# Minibinder design against the regulator of nucleoside diphosphate kinase

The target is the regulator of nucleoside diphosphate kinase from Pseudomonadota.

Target sequence: MNTLFPAASARLPATPDRATGSSCDTPALLIDFDTYDHLQALAHRCEHLPEVTAGLLQELDRAQLVAPDALPDDAVRVGSRVTYQDDASGAIRTVHLVWPQQADVSAMRISVLTPIGAALIGLRAGQRIRWRLGNDDRRLVVLGVAPD

Starting binder sequence: GKEEKEKIYKIFKEAFEKYKGKELLKEFKKLLEKYFPDYSKEELAELLKFVEQKTNNEEFMIAMHYVISIFFLQ

Computed backbone of the complex, before any changes:
């Protein structure tokens, strides 16, 4: 049971390891150039929300950029339907990753500007990422990715 | 359990449809106190502080969806 959320600045996942291979468990993220540009523009438009954008910007800093037509079909992008499993609870969830204006949590349409959305972007099926929510050290594994 | 979580989702969804701006934030805070009682009023106030300061509607809604995902997608 989490009895205390940290201050608002602590809600994004821990920064993934650098892509240099200092951690074999954290493969490079793949993001296409067009999506990268849109995510950067979005983060800059939200300059008064560093609590929300900081984690996403860290993910973008470590991403490997590819041409849009070179991005594998199983890479998570905005528009993907993503099935993932939380390692601690075993819970399996399917979300539709969307731009913020399309968010609707009751329909599982989850903004890329959320802790889970930022954790998922750029992963491929089978990949795992560590993230932190409050005092909990969390991990998820992407089980499947479907296009929109 | 599962049915209880779905009921809570519906209540929050109805609040997002019914209320705007400061009214929505007020109702959201009351609902969090009711359905997540492990958090004190002070803890919730601290968590929502960055949302309370937003006057831009887009940034406000981005922040609100950010916070709700923390409570519902864990």
């Amino acid at each position: 049971m989490n009895t205390l959320f940290p201050a608002a600045s602590a809600r994004l996942p821990a920064t993934p390891d650098r892509a240099t291979g200092s951690s074999c468990d954290t493969p490079a993220l793949l993001i296409d150039f067009d999506t990268y540009d849109h995510l950067q523009a979005l983060a800059h438009r939200c300059e008064h929300l560093p609590e929300v954008t900081a984690g996403l910007l860290q993910e973008l800093d470590r991403a490997q950029l590819v041409a849009p037509d070179a991005l594998p079909d199983d890479a998570v992008r905005v528009g993907s339907r993503v099935t993932y499993q939380d390692d601690a609870s075993g819970a399996i969830r399917t979300v539709h990753l969307v731009w913020p204006q399309q968010a609707d949590v009751s329909a599982m349409r989850i903004s890329v500007l959320t802790p889970i959305g930022a954790a998922l972007i750029g992963l491929r099926a089978g990949q795992r990422i560590r993230w932190r929510l409050g005092n909990d050290d969390r991990r998820l594994v992407v089980l499947g990715v479907a296009p929109d | 359990g599962k049915e209880e979580k779905e009921k809570i989702y519906k209540i929050f969804k109805e609040a997002f449809e019914k209320y705007k701006g400061k009214e929505l934030l007020k109702e959201f805070k009351k609902l969090l106190e009711k359905y997540f009682p492990d958090y004190s009023k002070e803890e919730l106030a601290e968590l929502l502080k960055f949302v309370e300061q937003k006057t831009n509607n887009e940034e406000f809604m981005i922040a609100m969806h950010y916070v709700i995902s923390i409570f519902f997608l864990q």

All structures and mutation effects described here come from computational prediction of the binding interface, and none has been measured.

## 1. Y39M and I70V

With Y39M and I70V, predicted binding weakens. Binder Ile70, in helix 4, packs against target Arg11, Pro115 and Leu133, and the shorter valine keeps only the last two. In a binder loop, Tyr39 grazes the target's N-terminal segment, while methionine finds no lasting partner. The binder also shifts and picks up contacts elsewhere, so the loss cannot be assigned to either mutation. The starting design remains the parent sequence.

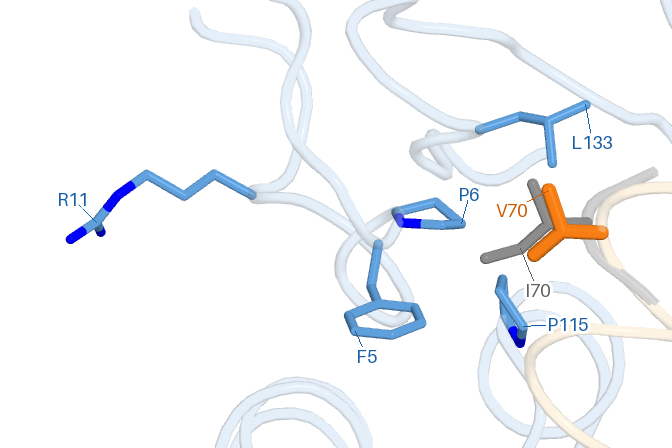
Binder I70V beside target Arg11, Pro115 and Leu133, with the old side chain in gray, the new one in orange and target residues in blue. Dashes in these pictures mark polar contacts in a single prediction; the text goes by what most predictions agree on, which may be fewer bonds.

## 2. E58G, Y66E and Q74D

In the E58G, Y66E and Q74D variant, the modelled interaction is greatly weakened, and no reliable pose emerges. In the parent sequence, Glu58 forms a salt bridge with target Arg45, Tyr66 rests on target Val52, Thr114 and Pro115, and the Gln74 backbone hydrogen-bonds to target Arg93. Placing a charge on the largely nonpolar patch under binder residue 66 is a plausible cause, although glycine also removes the salt bridge and may loosen helix 4.

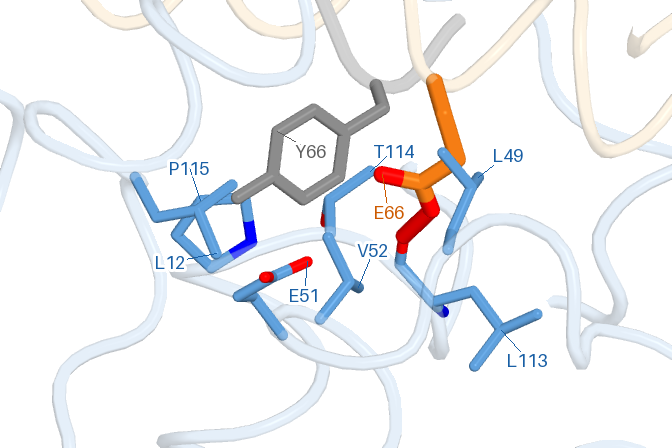
Binder Y66E with target Val52, Thr114 and Pro115.

## 3. E59G and I62Q

Consider E59G and I62Q. Relative to the parent sequence, predicted affinity is sharply lowered, and the binder cannot be placed with confidence. Both positions lie in helix 4. Glu59 contacts target His48 and Leu49, hydrogen-bonding to the His48 backbone, while Ile62 sits against target Leu49, Pro100 and Leu113. Glutamine probably suits that hydrophobic cluster poorly, and glycine leaves no side chain to meet the histidine.

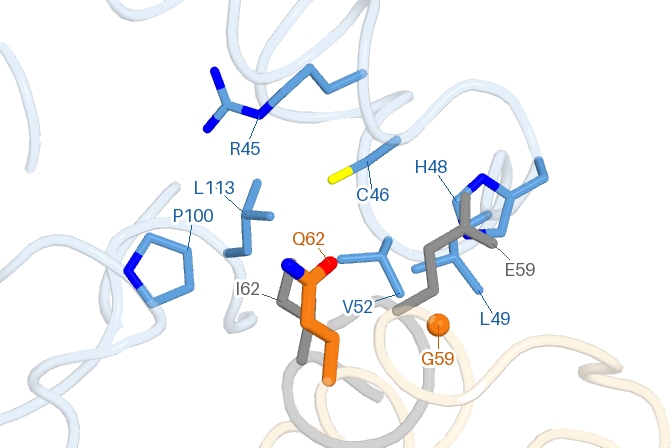
Binder I62Q and E59G near target His48, Leu49, Pro100 and Leu113.

## 4. K54A and L73F

With K54A and L73F, computed binding improves. Near the end of helix 4, Leu73 touches target Met108, Ile110 and Ile116. Phenylalanine keeps the first two and reaches target Arg93 and Val95, suggesting that a broad ring fills this mostly hydrophobic pocket better. In the binder loop, alanine gives up the hydrogen bond from Lys54 to the target His48 backbone and only brushes Leu49. The pose moves as well, so the gain belongs to the pair, and both mutations enter the parent sequence.

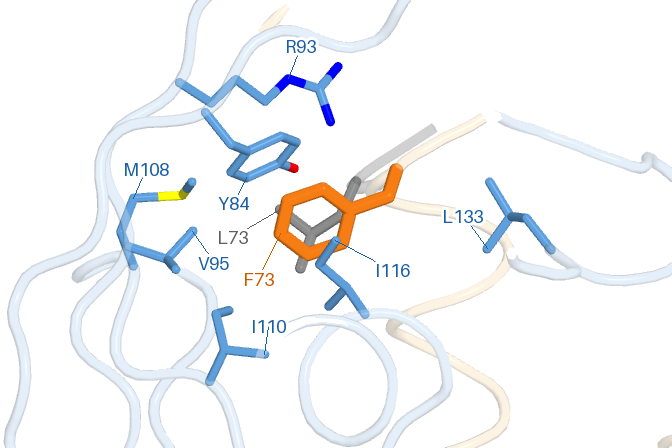
Binder L73F among target Arg93, Val95, Met108, Ile110 and Ile116.

## 5. H65Q

In the H65Q variant, the predicted interaction is weakened. His65, midway along helix 4, packs on target Ala103. Glutamine retains that contact and adds packing and a hydrogen bond to target Pro100, the bond going to its backbone. The contacts do not explain the decline, though the flat imidazole ring may fit this surface better than a flexible amide.

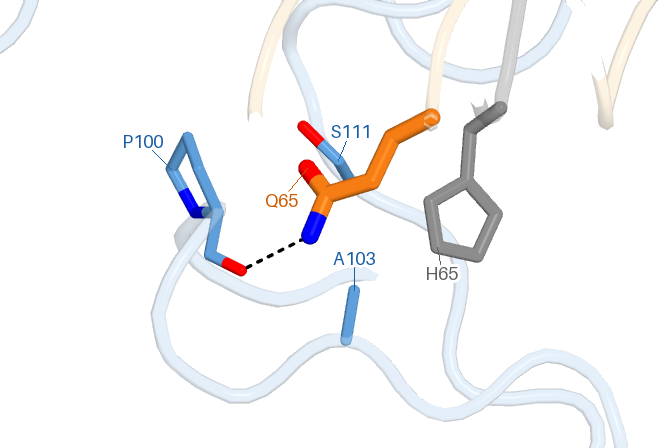
Binder H65Q near target Pro100 and Ala103, with the old binder superimposed on the new pose.

## 6. E6W, Y9N and Y66S

Consider E6W, Y9N and Y66S. Against the parent sequence, expected affinity falls steeply. In helix 1, tryptophan packs on target Ser106, which Glu6 only skims, while asparagine at position 9 keeps target Val105 and Ser106 but loses Asp104. In helix 4, serine scarcely reaches target Val52, Thr114 and Pro115, all of which Tyr66 covers. Exchanging two tyrosines for small polar residues probably costs more packing than the tryptophan supplies.

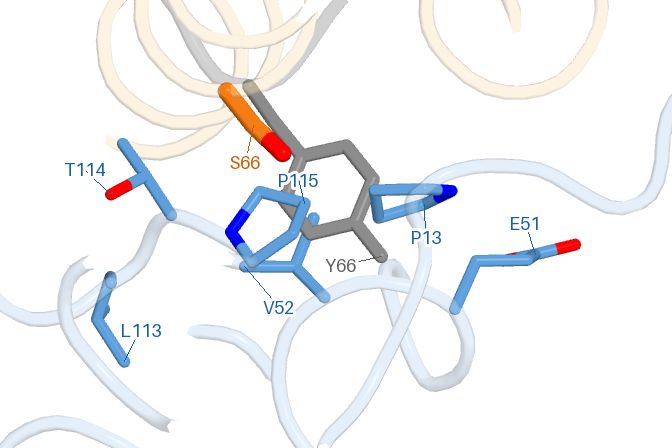
Binder Y66S facing target Val52, Leu113, Thr114 and Pro115.

## 7. T55K

With T55K, predicted binding holds steady. Thr55, in the loop before helix 4, packs against target His48 and hydrogen-bonds to it. Lysine keeps only the packing, while binder Glu59 gains a hydrogen bond to the target Glu47 backbone. The threonine's bond appears dispensable or compensated, and the parent sequence keeps Thr55.

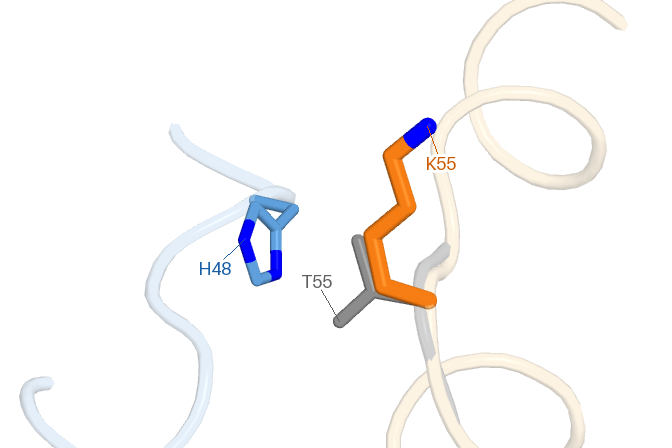
Binder T55K next to target His48.

## 8. I70L and F73Y

In the I70L and F73Y variant, the computed interaction is weakened. Leucine at position 70 meets target Pro115 instead of Leu133 and Gly134. Tyrosine at position 73 stays on target Met108 and Ile110, but leaves Arg93 and Val95 and hydrogen-bonds to the Val105 backbone. Its hydroxyl may draw the ring toward a polar partner at the expense of filling the pocket, though the second mutation and a shifted pose make this uncertain.

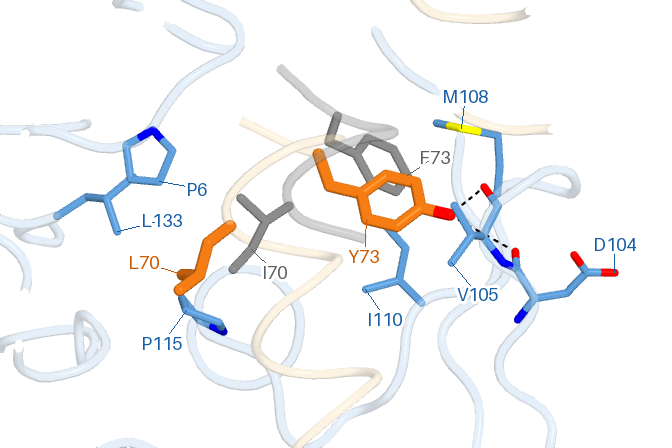
Binder F73Y and I70L with target Val105, Met108, Ile110, Pro115 and Leu133.

## 9. A54I, E58D and F73D

Consider A54I, E58D and F73D. Predicted affinity drops far below that of the parent sequence, with no dependable pose. Aspartate replaces the ring packed among target Arg93, Val95, Met108 and Ile110, and burying a small charged group there is likely to be costly despite the arginine. The other mutations may contribute, since they shorten the binder's salt-bridge partner for target Arg45 and add bulk beside target Leu49.

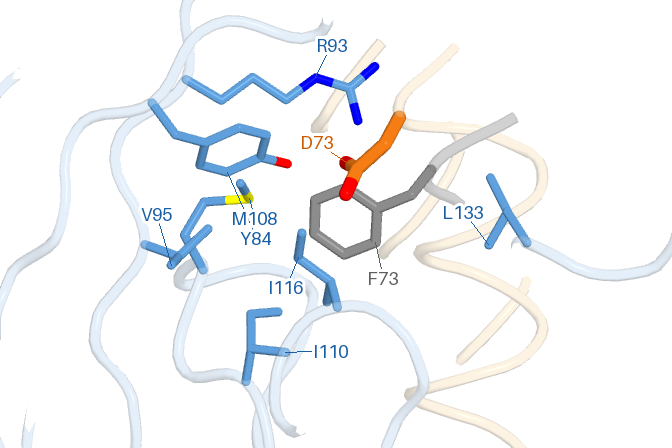
Binder F73D near target Arg93, Val95, Met108 and Ile110, with the variant superimposed on the earlier design's pose.

## 10. Y66Q and F72L

With Y66Q and F72L, modelled binding weakens severely, and the placement of the binder becomes uncertain. Helix 4 loses two aromatic rings: Tyr66, which lies on target Val52, Thr114 and Pro115, and Phe72, which lies on target Val105. This resembles the candidates carrying glutamate or serine at position 66, and suggests that even a long, neutral polar side chain cannot stand in for tyrosine.

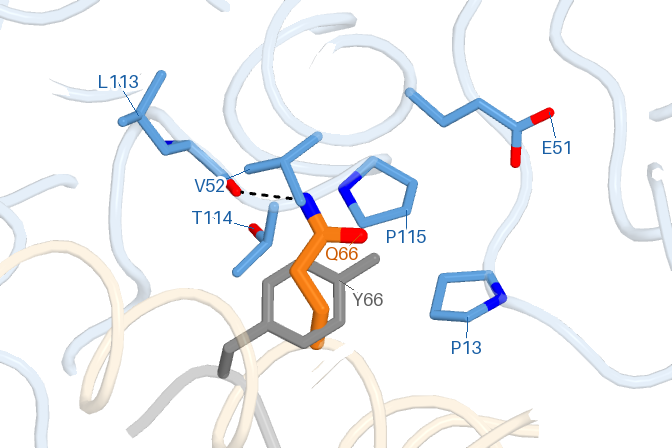
Binder Y66Q beside target Val52, Thr114 and Pro115.

## 11. E43D and M61K

In the E43D and M61K variant, the predicted interaction is weakened. Glu43, in helix 3, hydrogen-bonds to target Asn135, whereas the shorter aspartate makes no persistent contact. Neither methionine nor lysine at binder position 61 engages the target steadily. The pose shifts, and the lost bond, the new charge or both could be responsible.

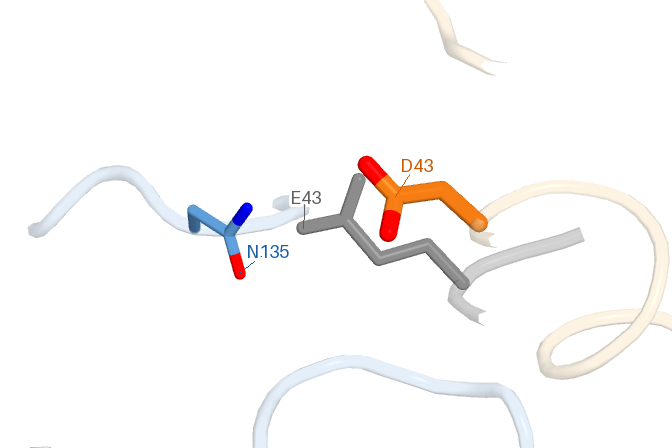
Binder E43D and target Asn135.

## 12. M61F

Consider M61F. Relative to the parent sequence, computed affinity is raised. Met61, in helix 4, has no stable partner, but phenylalanine packs against target Gln101. A rigid, flat ring can lie along a glutamine side chain, and it probably extends the interface here. As the only mutation, M61F earns the credit, and it joins K54A and L73F in the parent sequence.

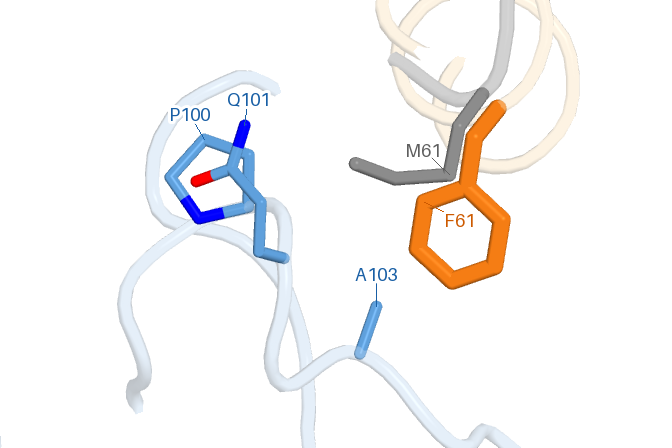
Binder M61F near target Pro100, Gln101 and Ala103.

## 13. I62V

With I62V, predicted binding weakens. Valine still contacts target Leu49, Pro100 and Leu113 and even adds Cys46, while binder Phe72 loses its contact with target Met108. Since the local partners are all retained, the likely explanation is fit: a side chain shorter by one carbon may fill the hydrophobic cluster less snugly.

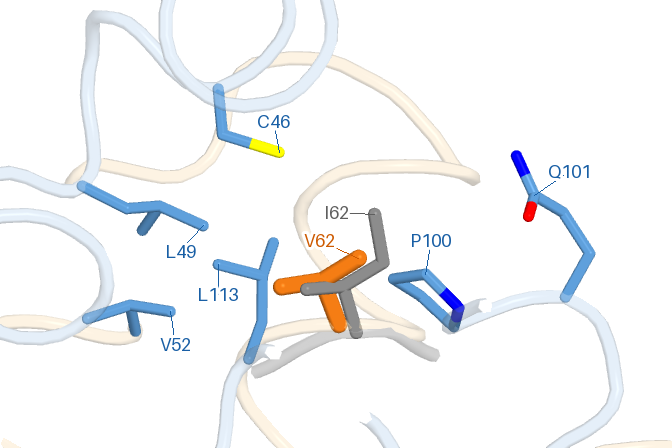
Binder I62V among target Cys46, Leu49, Pro100 and Leu113.

## 14. E59L, F61L and H65Y

In the E59L, F61L and H65Y variant, the modelled interaction is much weakened. Leu59 packs on target Cys46 and Leu49 but lacks the hydrogen bond Glu59 makes to His48. Leu61 loses target Gln101, and Tyr65 meets target Ala103 just as histidine does. Binder residues 62, 72 and 73 also each lose a partner, two of them gaining another, so the cost may be spread along helix 4.

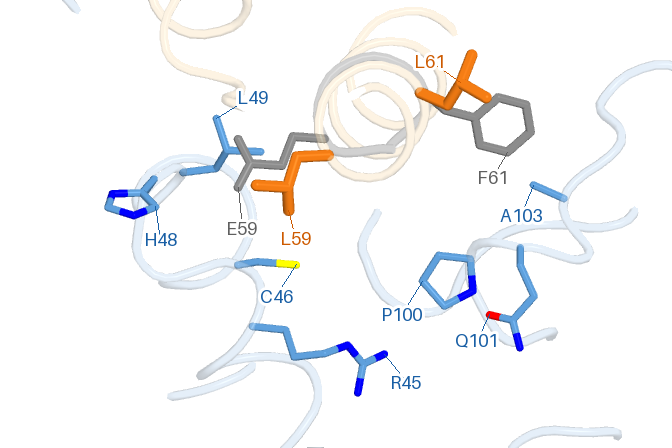
Binder E59L and F61L with target Cys46, His48, Leu49 and Gln101.

## 15. Y66L and I68V

Consider Y66L and I68V. Expected affinity is far lower than for the parent sequence. Leucine keeps target Val52 but no longer reaches Thr114 or Pro115, whereas Val68 packs on target Val105, which Ile68 only grazes. The lost contacts point toward binder position 66, where hydrophobicity alone seems insufficient and the breadth of a ring is probably needed.

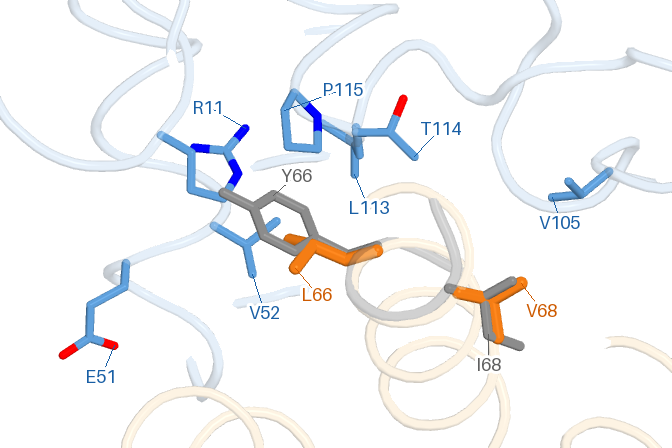
Binder Y66L and I68V near target Val52, Val105, Thr114 and Pro115.

## 16. E43K

With E43K, predicted binding is essentially unchanged. In the current parent sequence, Glu43 makes only glancing contact with target Asn135, and lysine similarly skims Gly134 and Asn135. Tolerance of a charge reversal suggests that this position is peripheral, and casts doubt on the lost hydrogen bond as the explanation for candidate 11. Glu43 stays.

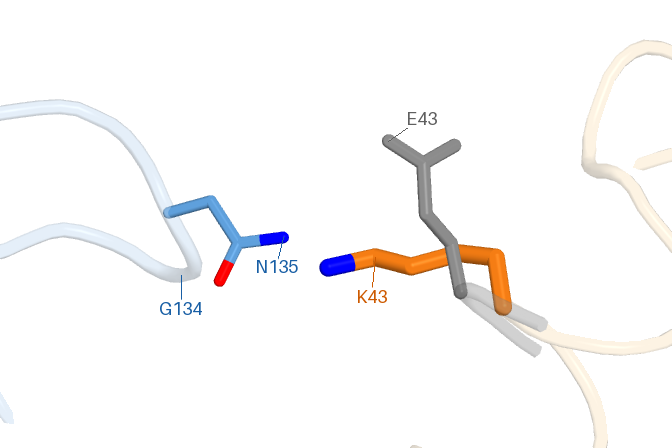
Binder E43K beside target Gly134 and Asn135.

## 17. Y9F, N56S and F73L

In the Y9F, N56S and F73L variant, the computed interaction is greatly weakened. Leucine at position 73 keeps target Met108 and Ile110 but loses Arg93, Val95 and Ile116, along with a hydrogen bond from the binder backbone to target Arg138. Phe9 preserves the packing on target Asp104, Val105 and Ser106 but cannot hydrogen-bond to the Val105 backbone as tyrosine does. Binder loop residue 56 has no steady contact either way, so the underfilled pocket and missing hydroxyl are the likelier causes.

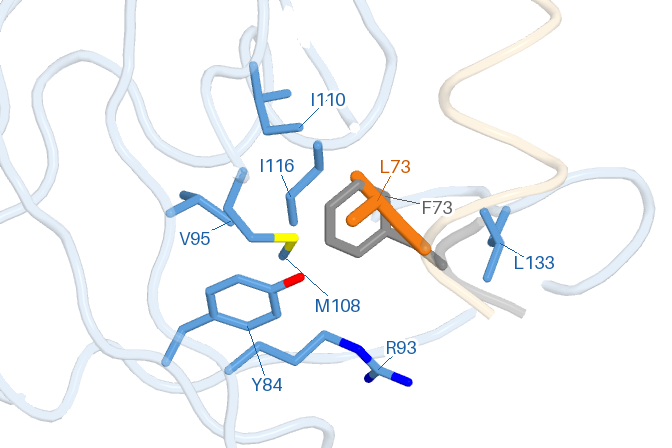
Binder F73L with target Arg93, Val95, Met108, Ile110 and Ile116.

## 18. F61L

Consider F61L. Relative to the parent sequence, predicted affinity is lowered. Leucine still touches target Gln101, but presumably covers it less well than a flat ring. This mutation alone costs less than the combination in candidate 14, and it agrees with candidate 12 in favoring phenylalanine over an aliphatic side chain.

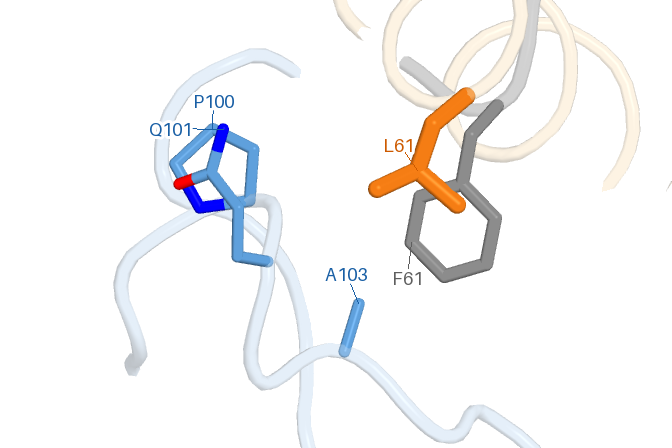
Binder F61L near target Pro100, Gln101 and Ala103.

## 19. E6K, F50I and E59T

With E6K, F50I and E59T, modelled binding improves. Lys6 packs on target Ser106 and hydrogen-bonds to its backbone, where glutamate makes little contact. In helix 3, Ile50 keeps target Glu51 but releases Val52, while binder Tyr66 gains packing on Glu51 and a hydrogen bond to its backbone, perhaps using the freed space. Thr59 still packs on target His48, without the hydrogen bond or the Leu49 contact. The contributions cannot be separated, and all three mutations are kept.

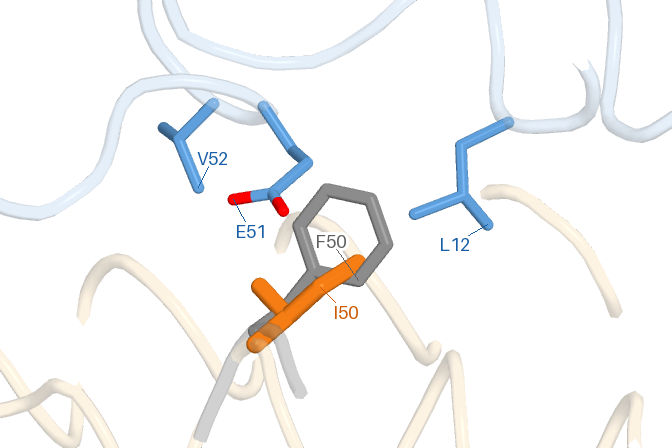
Binder F50I beside target Glu51 and Val52, with the old binder superimposed on the new pose.

## The resulting design

Candidate 19 is the best design overall, carrying E6K, F50I, K54A, E59T, M61F and L73F. Its interface is modelled with confidence, and its predicted binding is far better than that of the starting design.

Final binder sequence: GKEEKKKIYKIFKEAFEKYKGKELLKEFKKLLEKYFPDYSKEELAELLKIVEQATNNETFFIAMHYVISIFFFQ

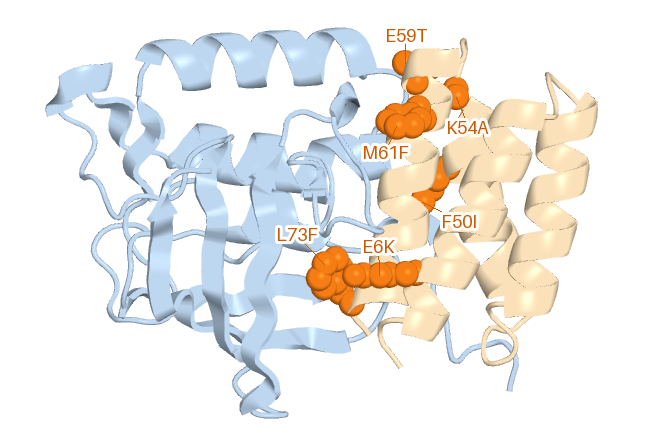
The whole final complex, with the target in pale blue, the binder in pale orange and side chains that differ from the start as orange spheres.

## What this target wants from a binder

The predictions favor an interface carried by large, mostly nonpolar side chains on binder helix 4. Tyr66 spans target Glu51, Val52, Thr114 and Pro115, and Phe73 fills the pocket formed by target Arg93, Val95, Met108, Ile110 and Ile116. Every candidate that replaces Tyr66 fares much worse, and tyrosine, aspartate and a return to leucine at position 73 all accompany losses. Both positions are only ever changed alongside others, so their importance is inferred.

Single mutations give firmer support for binder Phe61 against target Gln101, Ile62 against target Pro100 and Leu113, and His65 against target Ala103. More tentatively, the predictions favor keeping binder Ile70 on target Leu133 and Phe72 on target Val105 and Met108. From helix 1, Tyr9 and Lys6 supply hydrogen bonds to the backbone of target Val105 and Ser106. Binder positions 43 and 55 each tolerate lysine, and position 59 accommodates threonine in the final combination.

The changes to avoid, on these predictions, are shrinking the aromatic residues or Ile62 and putting charged or polar groups into the hydrophobic patches. An added hydrogen bond is no guarantee of improvement, as H65Q shows, and close nonpolar packing appears to matter more.